A strand leucine that offers both its side chain and its backbone marks the binding site on the target, an ABM domain-containing protein from Alphaproteobacteria. All structures and binding outcomes here are computed, and none is measured.

Target: MSRKPVVRMAELEIDPDTLETYRALLTEEIEASLALEDGVLSLSAVSIRDNPNRIRILEVYADQEAYEAHLRTPHFLKYKNQTAHMVTSLTLIEVDPIAMRAKP

Starting antibody Fv: VH: EVQLVQSGAEVKKPGSSVKVSCKASGYTFRYYIISWVRQAPGQGLEWMGEIIPIFGTPYYAQKFQGRVTITADESTSTAYMELSSLRSEDTAVYYCARGRLEDDTIEYWGQGTLVTVSS VL: NFMLTQPHSVSESPGKTVTISCTRSSGNIRRSFVQWYQQRPGSAPTTVIYRNSERPSGVPDRFSGSIDSSSNSASLTISGLKTEDEADYYCQSFVLKKRTFVFGGGTKLTVL

Folding the sequences together gives this model.
Amino acid sequence: MSRKPVVRMAELEIDPDTLETYRALLTEEIEASLALEDGVLSLSAVSIRDNPNRIRILEVYADQEAYEAHLRTPHFLKYKNQTAHMVTSLTLIEVDPIAMRAKP
Amino acid sequence: EVQLVQSGAEVKKPGSSVKVSCKASGYTFRYYIISWVRQAPGQGLEWMGEIIPIFGTPYYAQKFQGRVTITADESTSTAYMELSSLRSEDTAVYYCARGRLEDDTIEYWGQGTLVTVSS
Amino acid sequence: NFMLTQPHSVSESPGKTVTISCTRSSGNIRRSFVQWYQQRPGSAPTTVIYRNSERPSGVPDRFSGSIDSSSNSASLTISGLKTEDEADYYCQSFVLKKRTFVFGGGTKLTVL
Repeated sequence: MSRKPVVRMAELEIDPDTLETYRALLTEEIEASLALEDGVLSLSAVSIRDNPNRIRILEVYADQEAYEAHLRTPHFLKYKNQTAHMVTSLTLIEVDPIAMRAKP
Repeated sequence: EVQLVQSGAEVKKPGSSVKVSCKASGYTFRYYIISWVRQAPGQGLEWMGEIIPIFGTPYYAQKFQGRVTITADESTSTAYMELSSLRSEDTAVYYCARGRLEDDTIEYWGQGTLVTVSS
Repeated sequence: NFMLTQPHSVSESPGKTVTISCTRSSGNIRRSFVQWYQQRPGSAPTTVIYRNSERPSGVPDRFSGSIDSSSNSASLTISGLKTEDEADYYCQSFVLKKRTFVFGGGTKLTVL
């Protein structure tokens, strides 16, 4: 029926007192997602230069089913549970790709 | 189809407790928030608390801290809300609602349970 | 914590457009998502907007949601009003670190 990719831009602000712990948990979640889930095509997380508690994540999933499955994985659930009190702002933005390329 | 079916109406005396159940079906219970919201007659919606069954940790509105207990039983896919030390102002319709952990949105509502507290 | 303030009532004629406001008292409205619920008399609420502007399946596209950071408010807009839209409407947001839901006081929509 269709493999319409799901593309999301997440914008987060993190409590500075917990920033290093948050970064470790986010890194663990991203690495597990790409290693264990064929439907997670890309997760790219960055912080704003000079504002390290401001995080941007570009998320690409193969389709809606892959996105929903991701939300039920142990690594996503661990990340959400352990970072819940660290996140002071969260915005999810639906985006349309213009061009997304990566070298092998 | 996602459904949340609540227990029937109750009449209670001041000082007693009430326990409302919320039976979930049509989805995997443990992965979604169950939130509890009440509505006094002629009034707006008031959030009481929530539970995330897979984590087992309830969260309570400050107003109800100490009087409310929210639990979940994964084996029966049922959440419970117990409100103790009832007063007449606790007369309300009590709703359970399913939320998403990812973005904290409420997607589905139970039918409501009327609790009447009268002497 | 913050409060969400809605007008007590609004009214408009069938076929017209109405906008219901939801103003956050402190902190930026964009820090967490805003949802909108419709409640017809005697019925449980139903979700008409989630994540600021998204519609659940089955909700007509004449329902729309938006966020305005400058006025620190969210809005529910209903175009092409029908008599069946007559209901109470609640906005809701969330205090992330405390996992606390906040509801607006509700707006009674009358379709004349």

That leucine is L90. Binder residues carry HC (heavy chain) or LC (light chain), and unprefixed residues are the target's. Numbering is sequential along each chain. Initially, LC loops cover the L90 strand, while HC loops meet the helical surface around L77.

## Design 1

The binder with HC E102D and LC R31K is predicted to underperform the starting design. HC E102 hydrogen-bonds to Y67, and LC R31 forms a salt bridge with E13. Both replacements preserve charge, yet the variant cannot be placed reliably, suggesting that reach or shape matters.

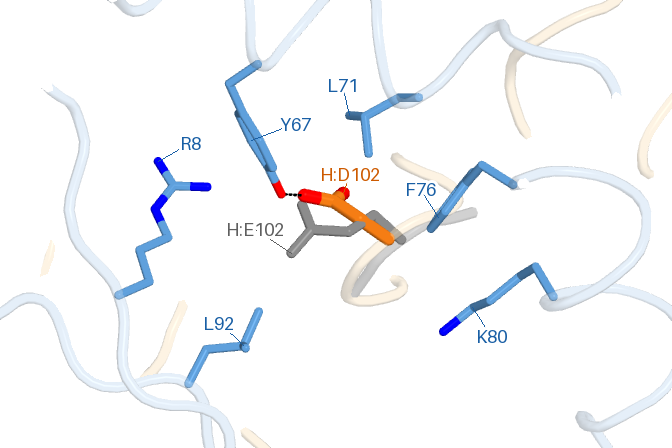
HC E102D, with the old side chain gray, the new one orange, and target residues including Y67, L71 and F76 blue. Here and below, any dashes link polar atoms that lie close in one sampled model; a bond that most other predictions lack is treated as absent in the text.

## Design 2

With HC D104N, LC R31N and LC L96F, the predicted outcome is essentially no change. LC N31 trades the E13 salt bridge for hydrogen bonding to S89, and LC F96 adds packing against T88. Elsewhere, HC E102 loses its bond to Y67, so gains and losses may cancel. The starting design stays.

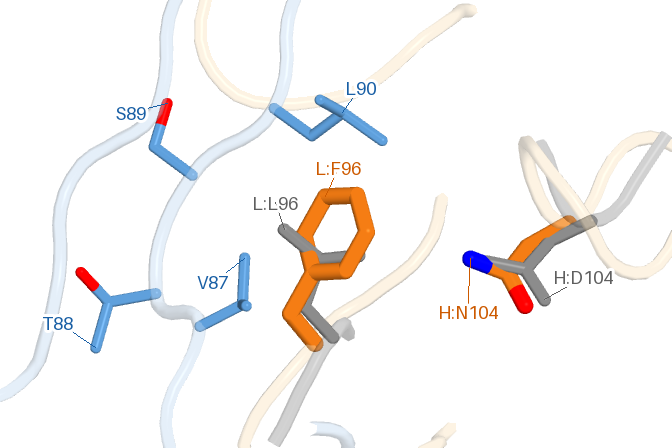
LC L96F and HC D104N, shown with V87 through L90.

## Design 3

Predicted binding after HC P58T, LC R31N and LC S32A is better than that of the starting design. In CDR-L1, LC N31 gives up E13 and T88 but keeps the backbone pairing with L90. Neither HC T58 nor LC A32 touches the target steadily, so the contacts leave the gain unexplained. All three replacements carry forward.

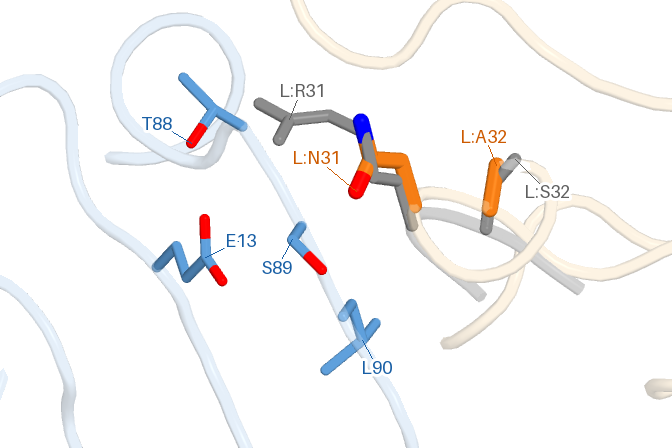
LC R31N and LC S32A with E13, T88, S89 and L90.

## Design 4

Against the best design so far, the HC Y32P, LC R30S variant is predicted to bind far more weakly. HC Y32 only grazes R72, and LC R30 only brushes the strand, yet no dependable complex emerges without them. Proline may distort CDR-H1, though its effect is not isolated.

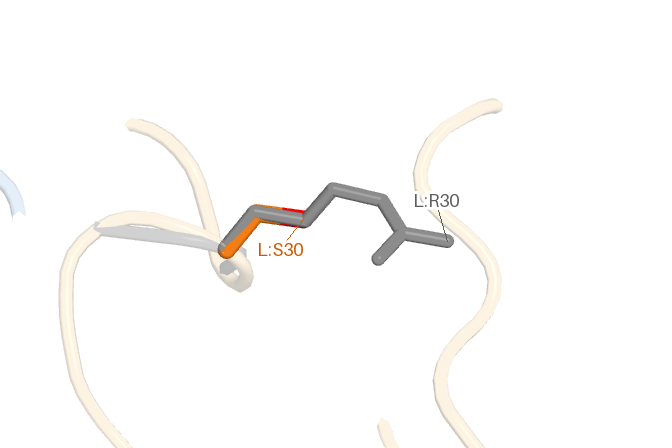
LC R30S, laid onto the earlier design's pose.

## Design 5

The binder with HC Y31D and HC Y32W falls far behind in predicted binding. HC Y31 normally rests against R72 and L77, and the variant's placement is uncertain. Aspartate could complement R72 but would cover the leucine poorly, while tryptophan may crowd the loop.

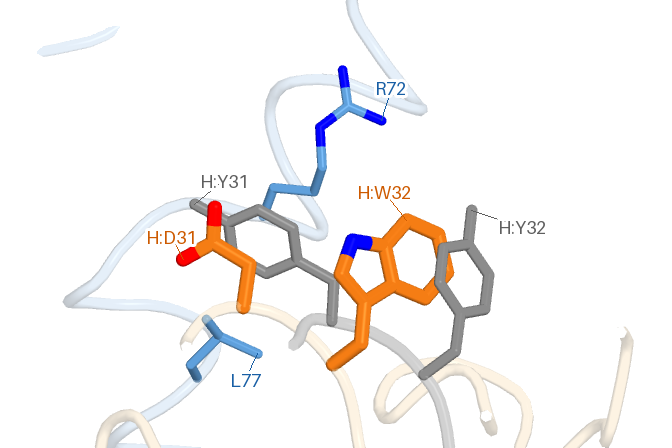
HC Y31D and HC Y32W with R72 and L77.

## Design 6

With HC D104N, LC F33N and LC L96M, the computed outcome is an improvement. LC N33 still lies against T91 but exchanges ring packing on L92 for a hydrogen bond to its backbone, plausibly a good use of an amide beside a strand. LC M96 extends CDR-L3 packing to T88 and L90. HC N104 makes no steady contact, although neighboring HC D103 now reaches L92. The set is kept.

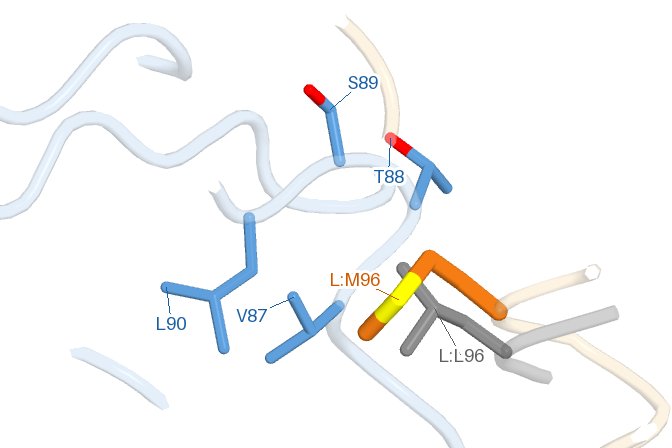
LC L96M with V87 through L90.

## Design 7

Modelled binding after LC E54Q and LC M96F surpasses that of the best design so far. LC Q54 still touches E94, and LC F96 covers the same stretch as methionine, V87 through L90. Removing a negative charge beside E94 may help, as may a more rigid side chain. Both replacements are retained.

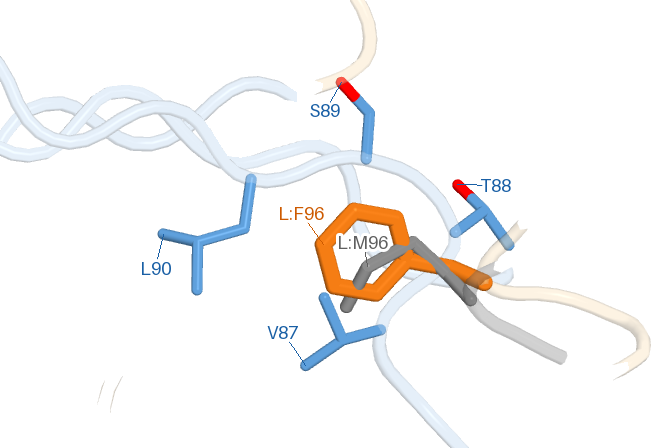
LC M96F with V87 through L90.

## Design 8

The HC I54V, HC E102M, LC R30T variant is expected to bind much more weakly than design 7. HC V54 keeps contact with L77, and LC T30 gains a backbone hydrogen bond to T91. In CDR-H3, HC M102 adds packing against F76 but loses the Y67 hydrogen bond, a possible source of the decline.

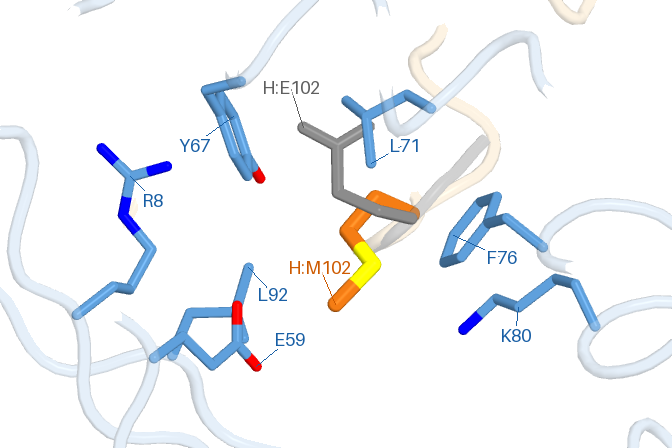
HC E102M with R8, Y67, L71, F76, K80 and L92.

## Design 9

The binder with HC F55T, LC N33W and LC R51Q greatly underperforms design 7 in the prediction. No reliable arrangement is found. The replacements remove a ring resting on L77, the amide bonded to L92 and the charge paired with E94, any of which could matter.

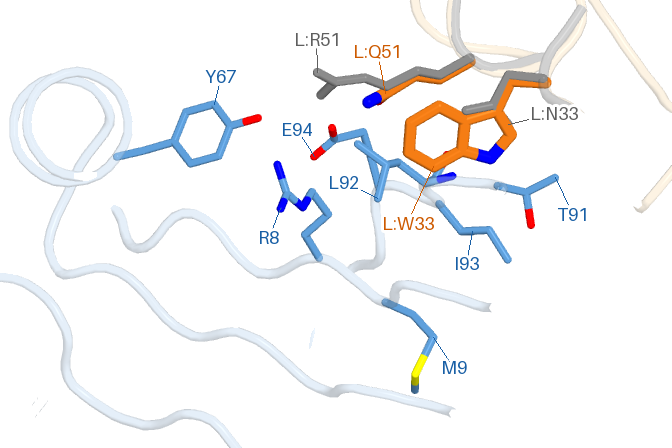
LC R51Q and LC N33W on the earlier design's pose, with R8, T91, L92 and E94.

## Design 10

With HC Y31F, HC Y32E and LC N33D, the predicted outcome is a steep decline. HC F31 and LC D33 preserve their predecessors' contacts, but HC E32 loses glancing contact with E68 and R72, and HC I54 leaves L77. These modest changes explain little, though the added negative charges may be costly to shield from water.

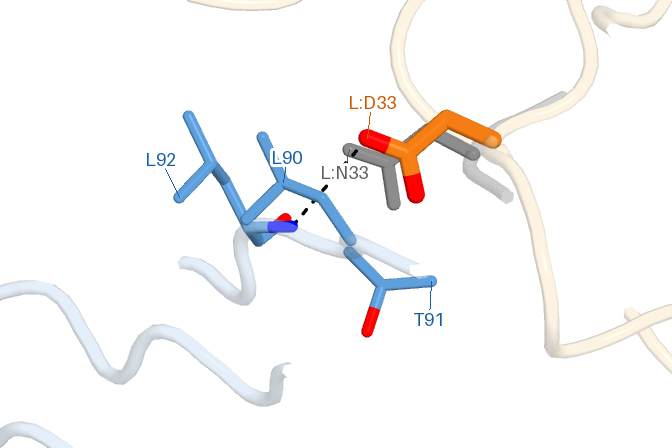
LC N33D with L90, T91 and L92.

## Design 11

Computed binding after HC F55H, HC D103M and LC N33L is far worse than that of design 7. The binding mode is unresolved. Histidine is a more polar partner for L77, methionine alters the CDR-H3 contact with L92, and leucine's side chain cannot hydrogen-bond to the strand.

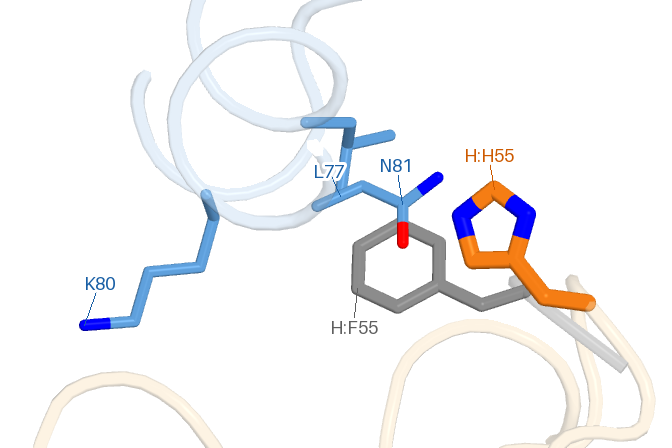
HC F55H on the earlier design's pose, with L77, K80 and N81.

## Design 12

Against the best design so far, the HC Y31K, HC F55M, HC L101N variant has much weaker predicted binding. The original residues together cover R72, L77, K80 and N81, whereas the variant has no trustworthy placement. Losing aromatic and nonpolar surface probably undermines the hold on this helical patch.

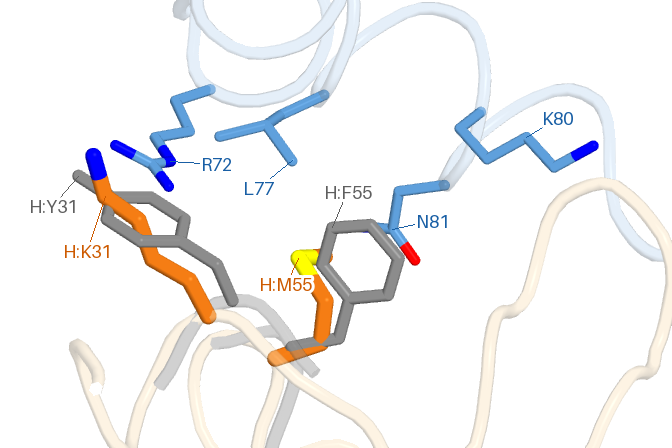
HC F55M and HC Y31K on the earlier design's pose, with R72, L77, K80 and N81.

## Design 13

The binder with HC F55P, HC D103L and LC F96T is predicted to trail design 7 by a wide margin. Its contacts cannot be assigned with confidence. Rings disappear from both the L77 patch and the strand, and a contact with L92 is altered, so packing may suffer across the site.

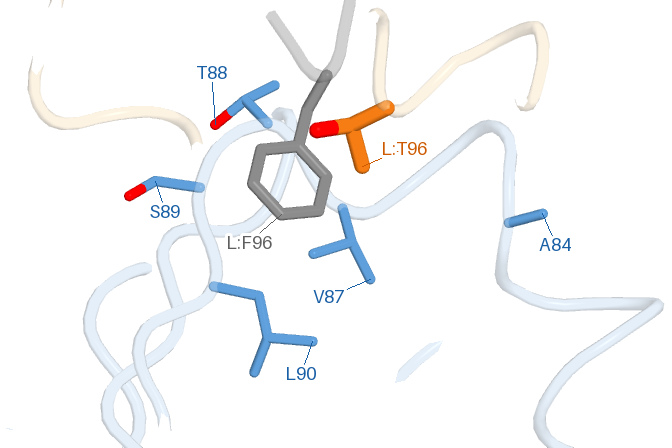
LC F96T with A84 and V87 through L90.

## Design 14

With HC Y31M, HC F55T and LC F96Y, the modelled outcome is a large decline. HC M31 retains R72 and L77, and LC Y96 adds a hydrogen bond to the L90 backbone. However, HC T55 loses L77 and K80 and merely skims N81, while HC R100 loses its salt bridge with E68. These losses appear to outweigh the new bond.

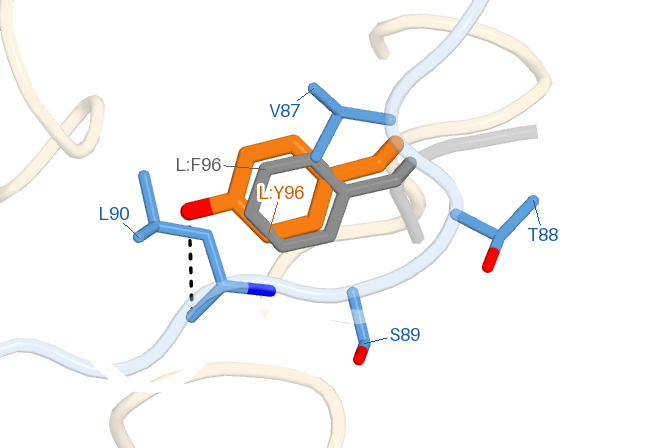
LC F96Y with V87 through L90.

## Design 15

Predicted binding after HC L101Q, LC N33L and LC F96W is much poorer than that of design 7. No convincing complex results. The leucine against K80 becomes polar, the amide bonded to L92 is removed, and tryptophan may be too bulky beside the strand.

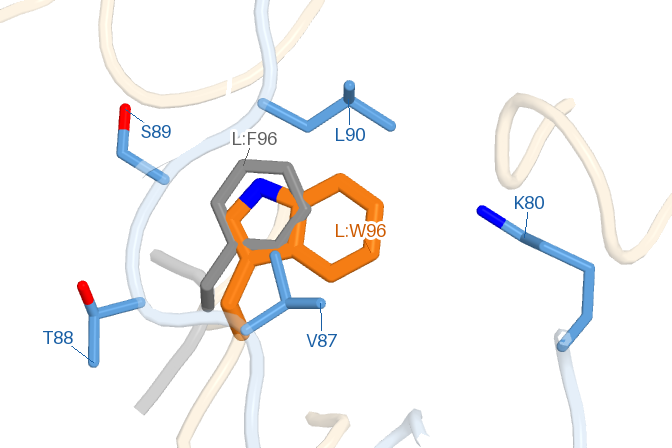
LC F96W with K80 and V87 through L90.

## Design 16

The HC I54V, HC G99A, LC N33Y variant is computed to bind far more weakly than design 7. LC Y33 keeps a bond to L92 and adds packing there, but HC V54 scarcely reaches L77. Although HC A99 makes no steady contact, its loop loses links to E68, Y67 and L92, suggesting that CDR-H3 shifts.

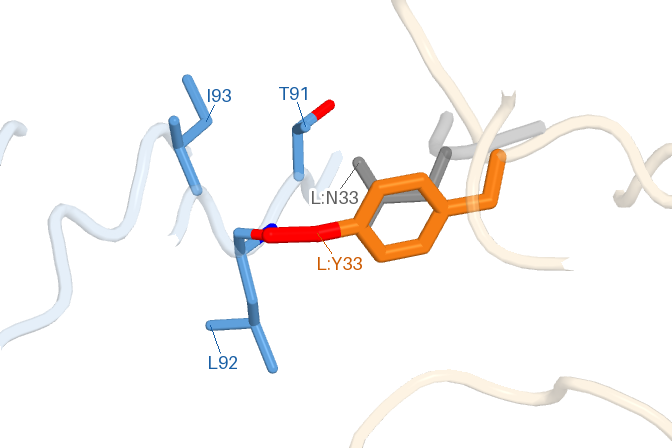
LC N33Y with T91, L92 and I93.

## Design 17

The binder with HC T28D, LC T100V and LC F101H is predicted to outbind the best design so far. None of these positions contacts the target steadily, before or after. Nearby, LC K97 gains a salt bridge with D15 and LC R99 meets A84, while HC F55 loses K80. The benefit may be indirect, through the shape of CDR-L3. All three replacements are kept.

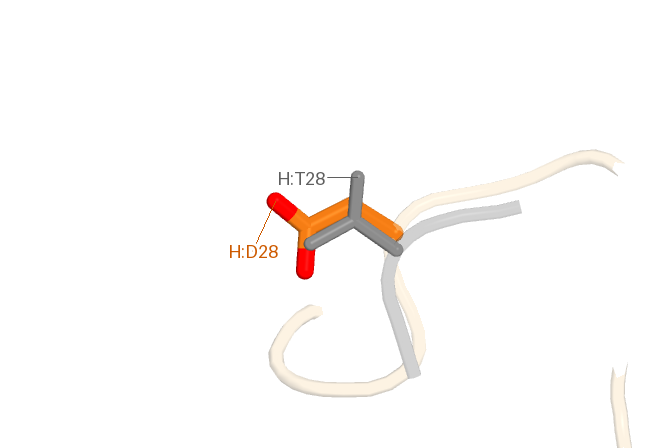
HC T28D, with no target residue close enough to draw.

## What the predictions favor

Design 17 is the best overall, with far better predicted binding than the start. It carries HC T28D, P58T and D104N, together with LC R31N, S32A, F33N, E54Q, L96F, T100V and F101H.

Final sequence: VH: EVQLVQSGAEVKKPGSSVKVSCKASGYDFRYYIISWVRQAPGQGLEWMGEIIPIFGTTYYAQKFQGRVTITADESTSTAYMELSSLRSEDTAVYYCARGRLEDNTIEYWGQGTLVTVSS VL: NFMLTQPHSVSESPGKTVTISCTRSSGNIRNANVQWYQQRPGSAPTTVIYRNSQRPSGVPDRFSGSIDSSSNSASLTISGLKTEDEADYYCQSFVFKKRVHVFGGGTKLTVL

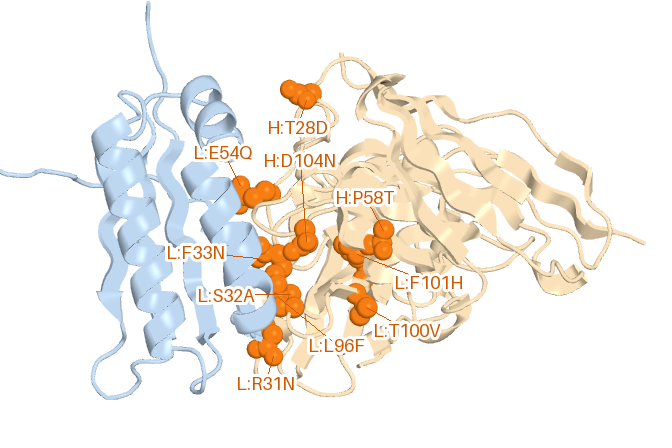
The final complex, with the target pale blue, the binder pale orange and side chains that differ from the start as orange spheres.

Because replacements always come in groups, preferences at single positions are inferences. Along the strand, the predictions favor backbone pairing from LC N31 to L90, a small neutral amide at LC 33 for the L92 backbone, and phenylalanine at LC 96 across V87 through L90. At the margins, they favor positive LC R51 and LC K97 opposite E94 and D15, with neutral LC Q54 beside E94.

On the helical surface, they favor aromatic HC Y31 and HC F55 with nonpolar HC I54 around L77, glutamate at HC 102 reaching Y67, and HC R100 paired with E68. They disfavor combinations that remove the phenyl ring at HC 55, shorten or neutralize HC E102, replace HC Y32, or put an acidic or bulky nonpolar side chain at LC 33.